The site on this general stress protein from Bacillaceae poses a mixed chemical problem. Hydrophobic side chains from strand and helix lie beside loops rich in acidic and basic residues, so a binder has to cover a greasy surface while accommodating charges of both signs.

Target sequence: MKMESINELTSQEDWQNVWKRSMDSPILVYKHSTSCLISARAFKQLKTFQKSGEDEIDCYMVKVIENRRVSNEIAKDTNISHKSPQILLIDKQQVVWNTSHWKITEKRIRKEVR

The starting binder was a nanobody (VHH): QVQLVETGGGLVQPGGSLKLSCAASGSVSSLVGMGWYRQAPGKQRELVATMYGDEPRGSEDSVKGRFTISRDNAKNTVYLQMNSLKPEDTAVYYCNARKSFSRRGDYWGQGTQVTVSS

The two are predicted to dock like this:
Amino acid sequence: MKMESINELTSQEDWQNVWKRSMDSPILVYKHSTSCLISARAFKQLKTFQKSGEDEIDCYMVKVIENRRVSNEIAKDTNISHKSPQILLIDKQQVVWNTSHWKITEKRIRKEVR
Amino acid sequence: QVQLVETGGGLVQPGGSLKLSCAASGSVSSLVGMGWYRQAPGKQRELVATMYGDEPRGSEDSVKGRFTISRDNAKNTVYLQMNSLKPEDTAVYYCNARKSFSRRGDYWGQGTQVTVSS
């Protein structure tokens, strides 16, 4: 059984390390708004995707209000306008796919990662 | 398995040109894209250019406008046209093919040496 966790980014250093590690393998970065119904549904979709374990990809999240500096730096480094909730698929420091709000579904995530 | 064969490297004088080729074979029907990376002695491997779908991308500063990635109509082969070469471009150039965005979803060639020197 392969179960992976979603690691939370709480500092700009955390983000920079992960950004650099995307040169070695692709990552998913999820922007979460606490107490938001749309974000709650999106996060459940990401967790369902992660628990299947069939697609081995490192997943990270940031709480966009509690860690606004980190969220802003992600938008700056990726050159992708901030949205919440939002998910970004990053390979070698390039965003190859992103989506937001109701479009964040396990099915769409799996389609893009496979 | 995907196999990548790079050709076209060599020694060239500053200001010269080279065209690198990378042909992918094996389980290639579902490749997301291909790209070029380079590694100079003592440095980390860095992006040069990628072609994912029909969208070319490249590194911003030192190579923009001088290097162009292109793809054969038959697919599964990408080229890197390198113009106005500088000694700073000296590196091993690696082809990469992306099959999926999972941890083990990419493949690397063995690299081709490009040397820019008088």

Residues are numbered sequentially along each chain, without an antibody numbering scheme. All structures and outcomes here were computed, and none was measured. Each step was made on, and compared with, the best design so far, called the parent.

## Step 1: R98Y

R98, in the binder's CDR3, lay against target P26 and formed a salt bridge with D91, close to the like charge of K92. With tyrosine there, computed binding went down sharply. No reliable pose emerged, but a rigid, neutral ring may fit poorly among these charges.

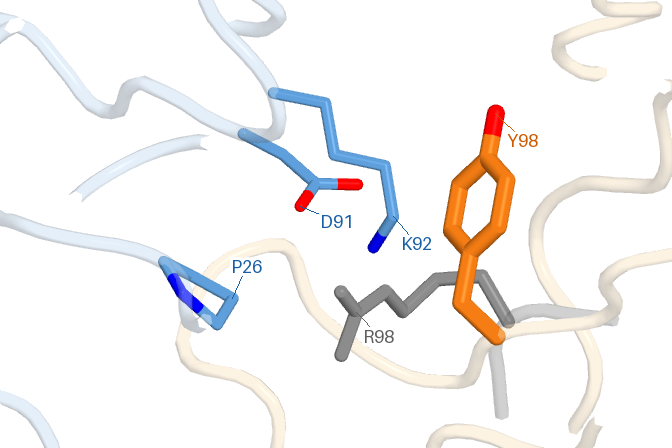
R98Y laid onto the parent's pose near target P26, D91 and K92, with the old side chain gray, the new one orange and target residues blue. Only one of the repeated predictions is pictured each time, with dashes for its possible hydrogen bonds; the text goes by what most predictions agree on, which may be fewer bonds.

## Step 2: S100G/F101R

In CDR3, S100 touched target R114, while F101 nestled among target P26, L89, D91, V96 and V113 and made a backbone hydrogen bond to V113. The variant was predicted to bind far worse and could not be placed with confidence. Putting a charge into a largely hydrophobic patch was a plausible cause.

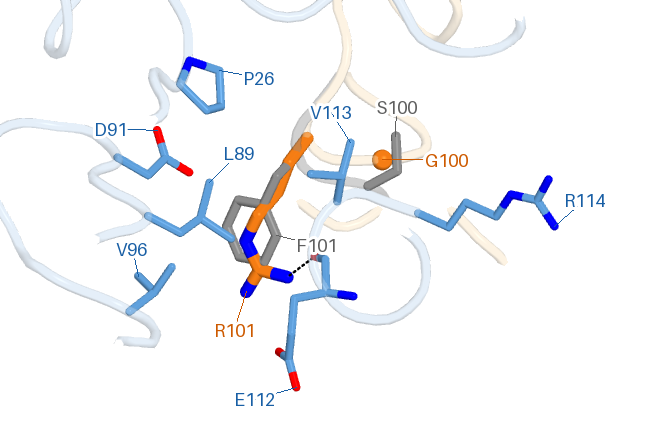
S100G/F101R with target P26, L89, D91, V96, V113 and R114.

## Step 3: V32A/F101R

The same replacement of F101 was paired with a change at CDR1 residue V32, which had no lasting target contact. The calculation strongly disfavored this pair too, again without a dependable pose. Suspicion fell on the shared F101R, although it was never tested alone.

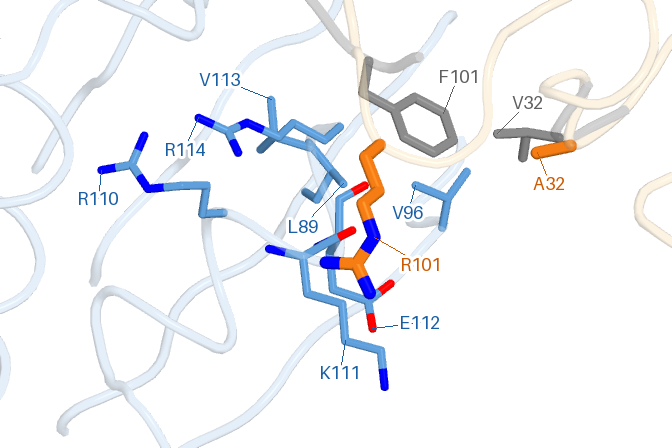
V32A/F101R laid onto the parent's pose near target L89, V96, V113 and R114.

## Step 4: S100V

Binder S100, resting against target R114, became valine. The modelled interaction got weaker. Valine still touched R114, so the contacts offered no explanation; its branched side chain may have restricted the loop.

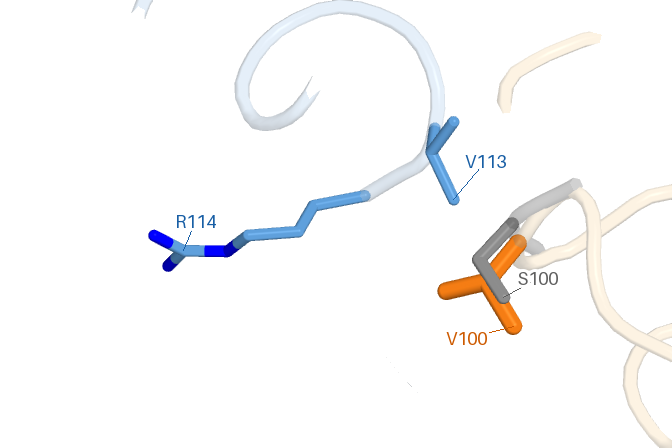
S100V beside target V113 and R114.

## Step 5: S100G

This change removed the serine side chain that touched target R114. Computed binding went up, and the variant became the parent. G100 only grazed target V113 and R114, and binder R98 lost its salt bridge to D91. With no new contact to account for the gain, backbone freedom next to F101 may have helped in this background. The result also pointed to F101R as the trouble in step 2.

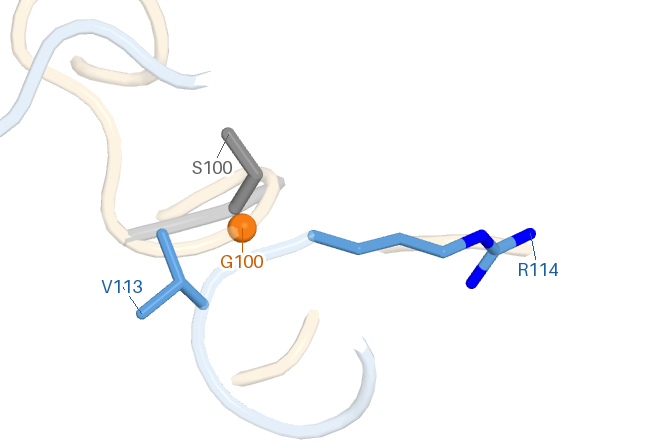
S100G beside target V113 and R114.

## Step 6: Y52S/R57S

In CDR2, Y52 hydrogen-bonded to target D91 and lay against D91 and V96, while R57 touched target Q94 and bonded to the V95 backbone. Shortening both was expected to reduce affinity greatly. S52 kept no steady contact, S57 merely brushed Q94, and binder T50 lost its hydrogen bond to Q94, though the R98 salt bridge returned. Serines were probably too short to reach the target strand, but the blame could not be divided.

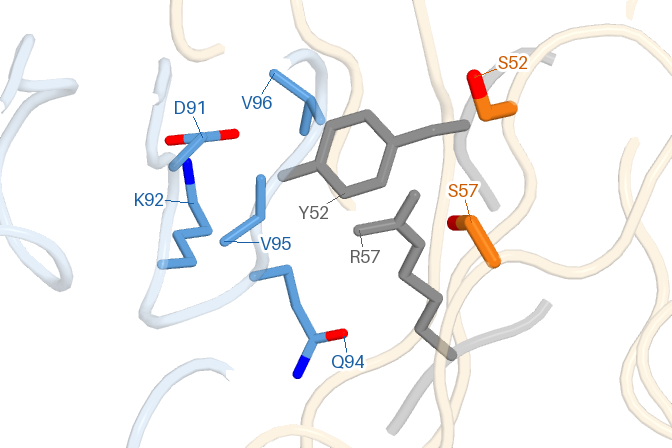
Y52S/R57S with target D91, Q94, V95 and V96.

## Step 7: K99P/S102R

Binder K99 had no stable contact, and S102 lightly touched target P26, E56 and V113. Computed binding stayed about level, so the parent was kept. P99 remained uninvolved, while R102 reached target F49, V113 and R114 and bonded to the backbones of E54 and V113. These gains may have been offset by the nearby positive charge of target R110 and the loss of binder R103's backbone bond to E56.

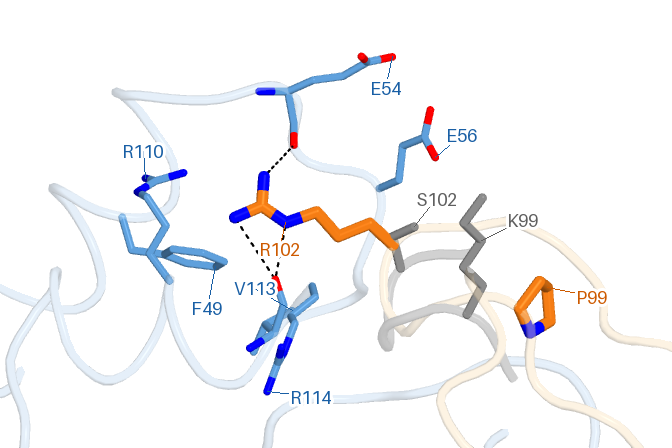
K99P/S102R with target F49, E54, R110, V113 and R114.

## Step 8: R98M/D106Q

Binder R98 touched target P26 and sat near K92, with which binder D106 formed a salt bridge. Neutralizing both was predicted to improve binding, and the pair was carried forward. M98 skimmed P26, D91 and K92, and Q106 had no steady partner. In the framework, Y37 gained a hydrogen bond to target K92, L47 settled against that lysine, and R45 paired with target D24, although some CDR2 contacts were lost. Less repulsion at K92 or the new framework contacts could explain the gain; neither change was isolated.

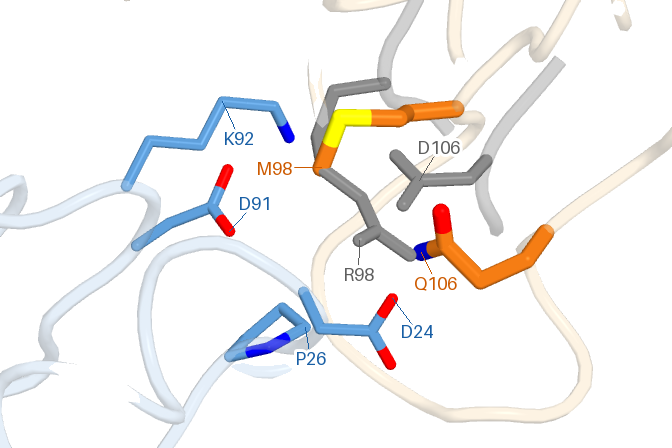
R98M/D106Q with target D24, P26, D91 and K92.

## Step 9: N96F/M98R

Binder N96, which had no regular contact, became phenylalanine, and M98, in light contact with target P26, D91 and K92, reverted to arginine. The calculation favored this variant, making it the parent. F96 and Y37 now lay against target K92, R98 bridged to D91, and Y37 and L47 engaged target M23. The rings probably suited the lysine's hydrocarbon stem, though the restored salt bridge may also have contributed.

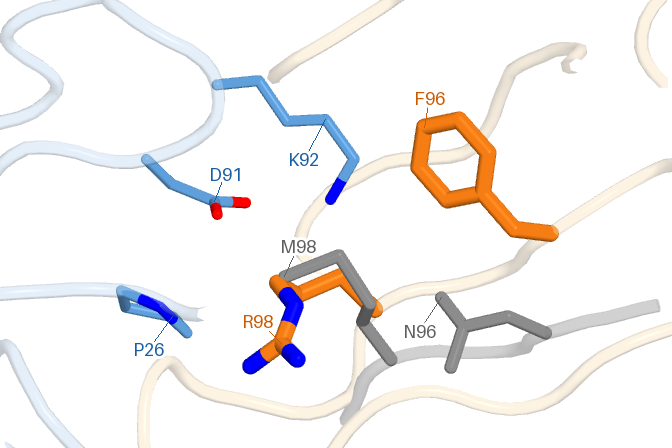
N96F/M98R with target P26, D91 and K92.

## Step 10: S102G

Binder S102, now resting on target D55, became glycine. The design was predicted to bind worse. G102 made only glancing contact with target D55, E56 and V113, so the change may have cost a useful contact or left the loop too loose.

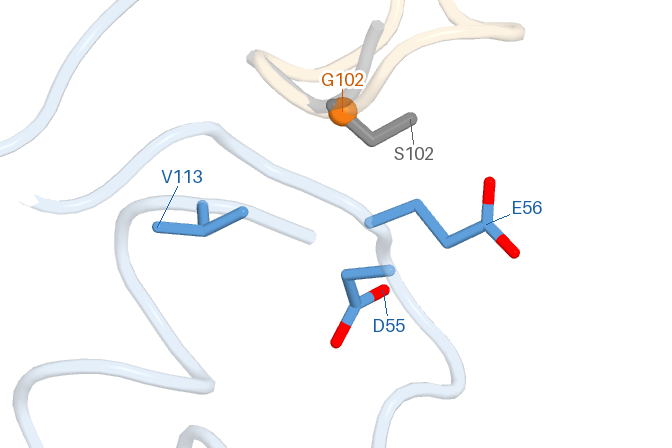
S102G with target D55, E56 and V113.

## Step 11: G100P/F101M

Binder G100 grazed target V113 and R114, and F101 covered P26, L89, D91 and V96. With both replaced, the modelled interaction got much weaker, and no trustworthy pose was found. Proline may have distorted the loop, or flexible methionine may have filled the patch less well than a flat ring.

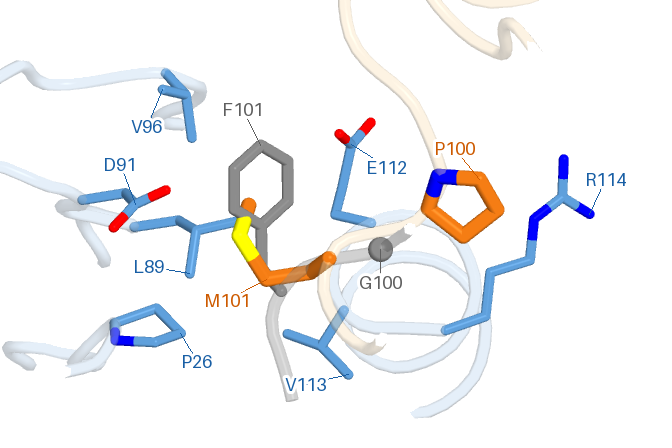
G100P/F101M with target P26, L89, D91, V96, V113 and R114.

## Step 12: G100S/S102R

Serine returned at binder G100, near target V113 and R114, and arginine replaced S102, which touched D55. Predicted affinity hardly moved, and the parent stayed. S100 lay against R114, while R102 touched target E56 and bonded to the R114 backbone. Binder R103 lost its salt bridge to E56, suggesting that contacts had simply been traded.

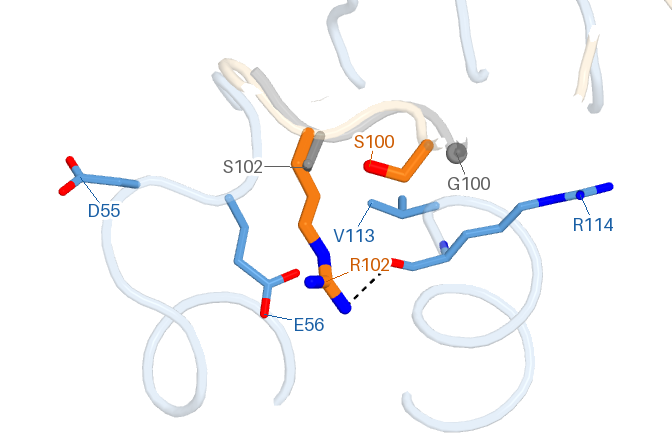
G100S/S102R with target D55, E56, V113 and R114.

## Step 13: R57T/S102I

Binder R57 leaned on target Q94, and S102 on D55. Computed binding fell steeply when both were changed. The pose shifted: I102 occupied the patch around target P26, L89 and V96 that F101 had held, and T57 only brushed T78, N79 and Q94. A second hydrophobic residue may have pulled CDR3 out of register, though losing R57 could also have mattered.

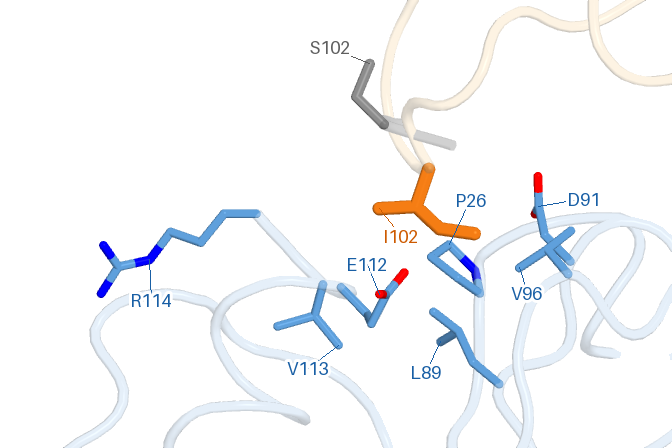
S102I near target P26, L89, D91, V96 and V113, with the parent laid onto the variant's pose.

## Step 14: F96L/R103K

Binder F96 lay against target K92, while R103 formed salt bridges with E56 and D58 and a backbone bond with E56. The changes were expected to reduce affinity severely. Without a reliable pose the cause remained uncertain, but leucine lacks the aromatic face, and lysine cannot spread hydrogen bonds across carboxylates as arginine can.

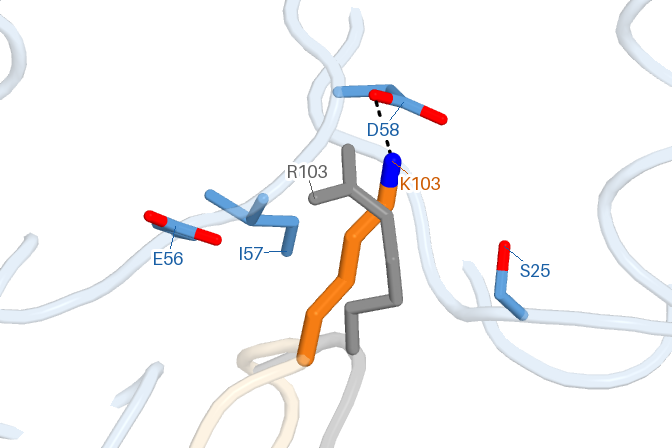
R103K with target S25, E56, I57 and D58.

## Step 15: G100S

Binder G100, in faint contact with target V113 and R114, reverted to serine alone. The calculation was essentially indifferent, and glycine was kept. S100 touched R114 again, and binder R98 gained packing against D91. Glycine's advantage in step 5 therefore seemed to depend on the surrounding sequence.

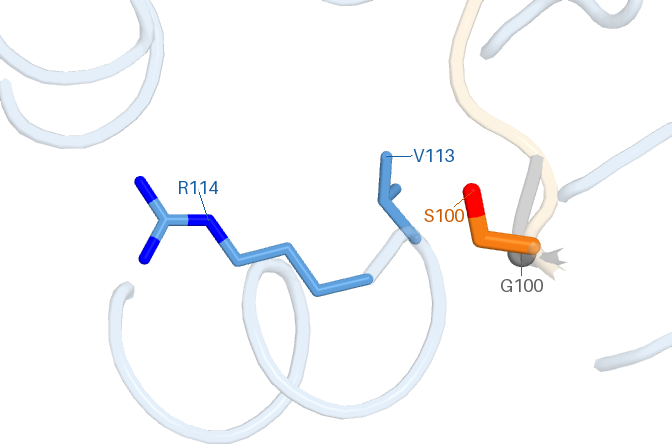
G100S beside target V113 and R114.

## Step 16: S102R

Arginine alone replaced binder S102, which touched target D55. Predicted binding was about the same, so the change was not adopted. R102 lay along target D55, V113 and R114 and bonded to the backbones of D55 and R114. The cost of ordering a long side chain may have cancelled those contacts.

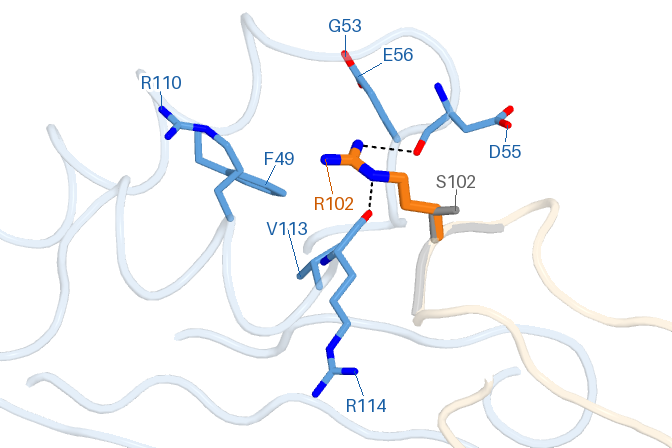
S102R with target D55, E56, R110, V113 and R114.

## The resulting design

The best design came from step 9 and carried N96F/S100G/D106Q. It was predicted to bind far better than the start, with a confidently modelled interface in which Q106 also hydrogen-bonded to target K92.

Its sequence: QVQLVETGGGLVQPGGSLKLSCAASGSVSSLVGMGWYRQAPGKQRELVATMYGDEPRGSEDSVKGRFTISRDNAKNTVYLQMNSLKPEDTAVYYCFARKGFSRRGQYWGQGTQVTVSS

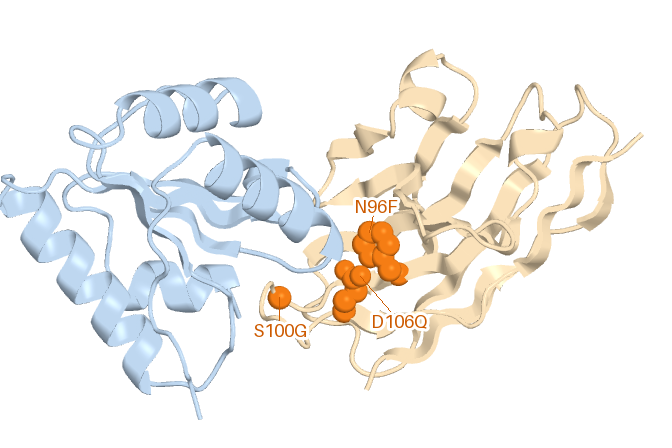
The whole final complex, with the target pale blue, the binder pale orange and side chains that differ from the start as orange spheres.

## What this target wants

The predictions favored phenylalanine at binder position 101, on the target patch of P26, L89 and V96, flanked by arginines: R98 facing target D91 and R103 facing E56 and D58. Around target K92 they favored binder Y37, L47 and F96 together with neutral Q106, and along the target strand, the long CDR2 side chains of Y52 and R57. Much of this evidence came from paired changes, so individual contributions remained uncertain. Binder position 100 did best with glycine or serine, and 102 with serine or arginine.

The calculation disfavored tyrosine at 98, although methionine was accepted alongside Q106, and it disfavored valine at 100 and glycine at 102. It also argued strongly against the combinations that replaced F101, shortened the CDR2 side chains, put isoleucine at 102, or exchanged F96 and R103 for leucine and lysine.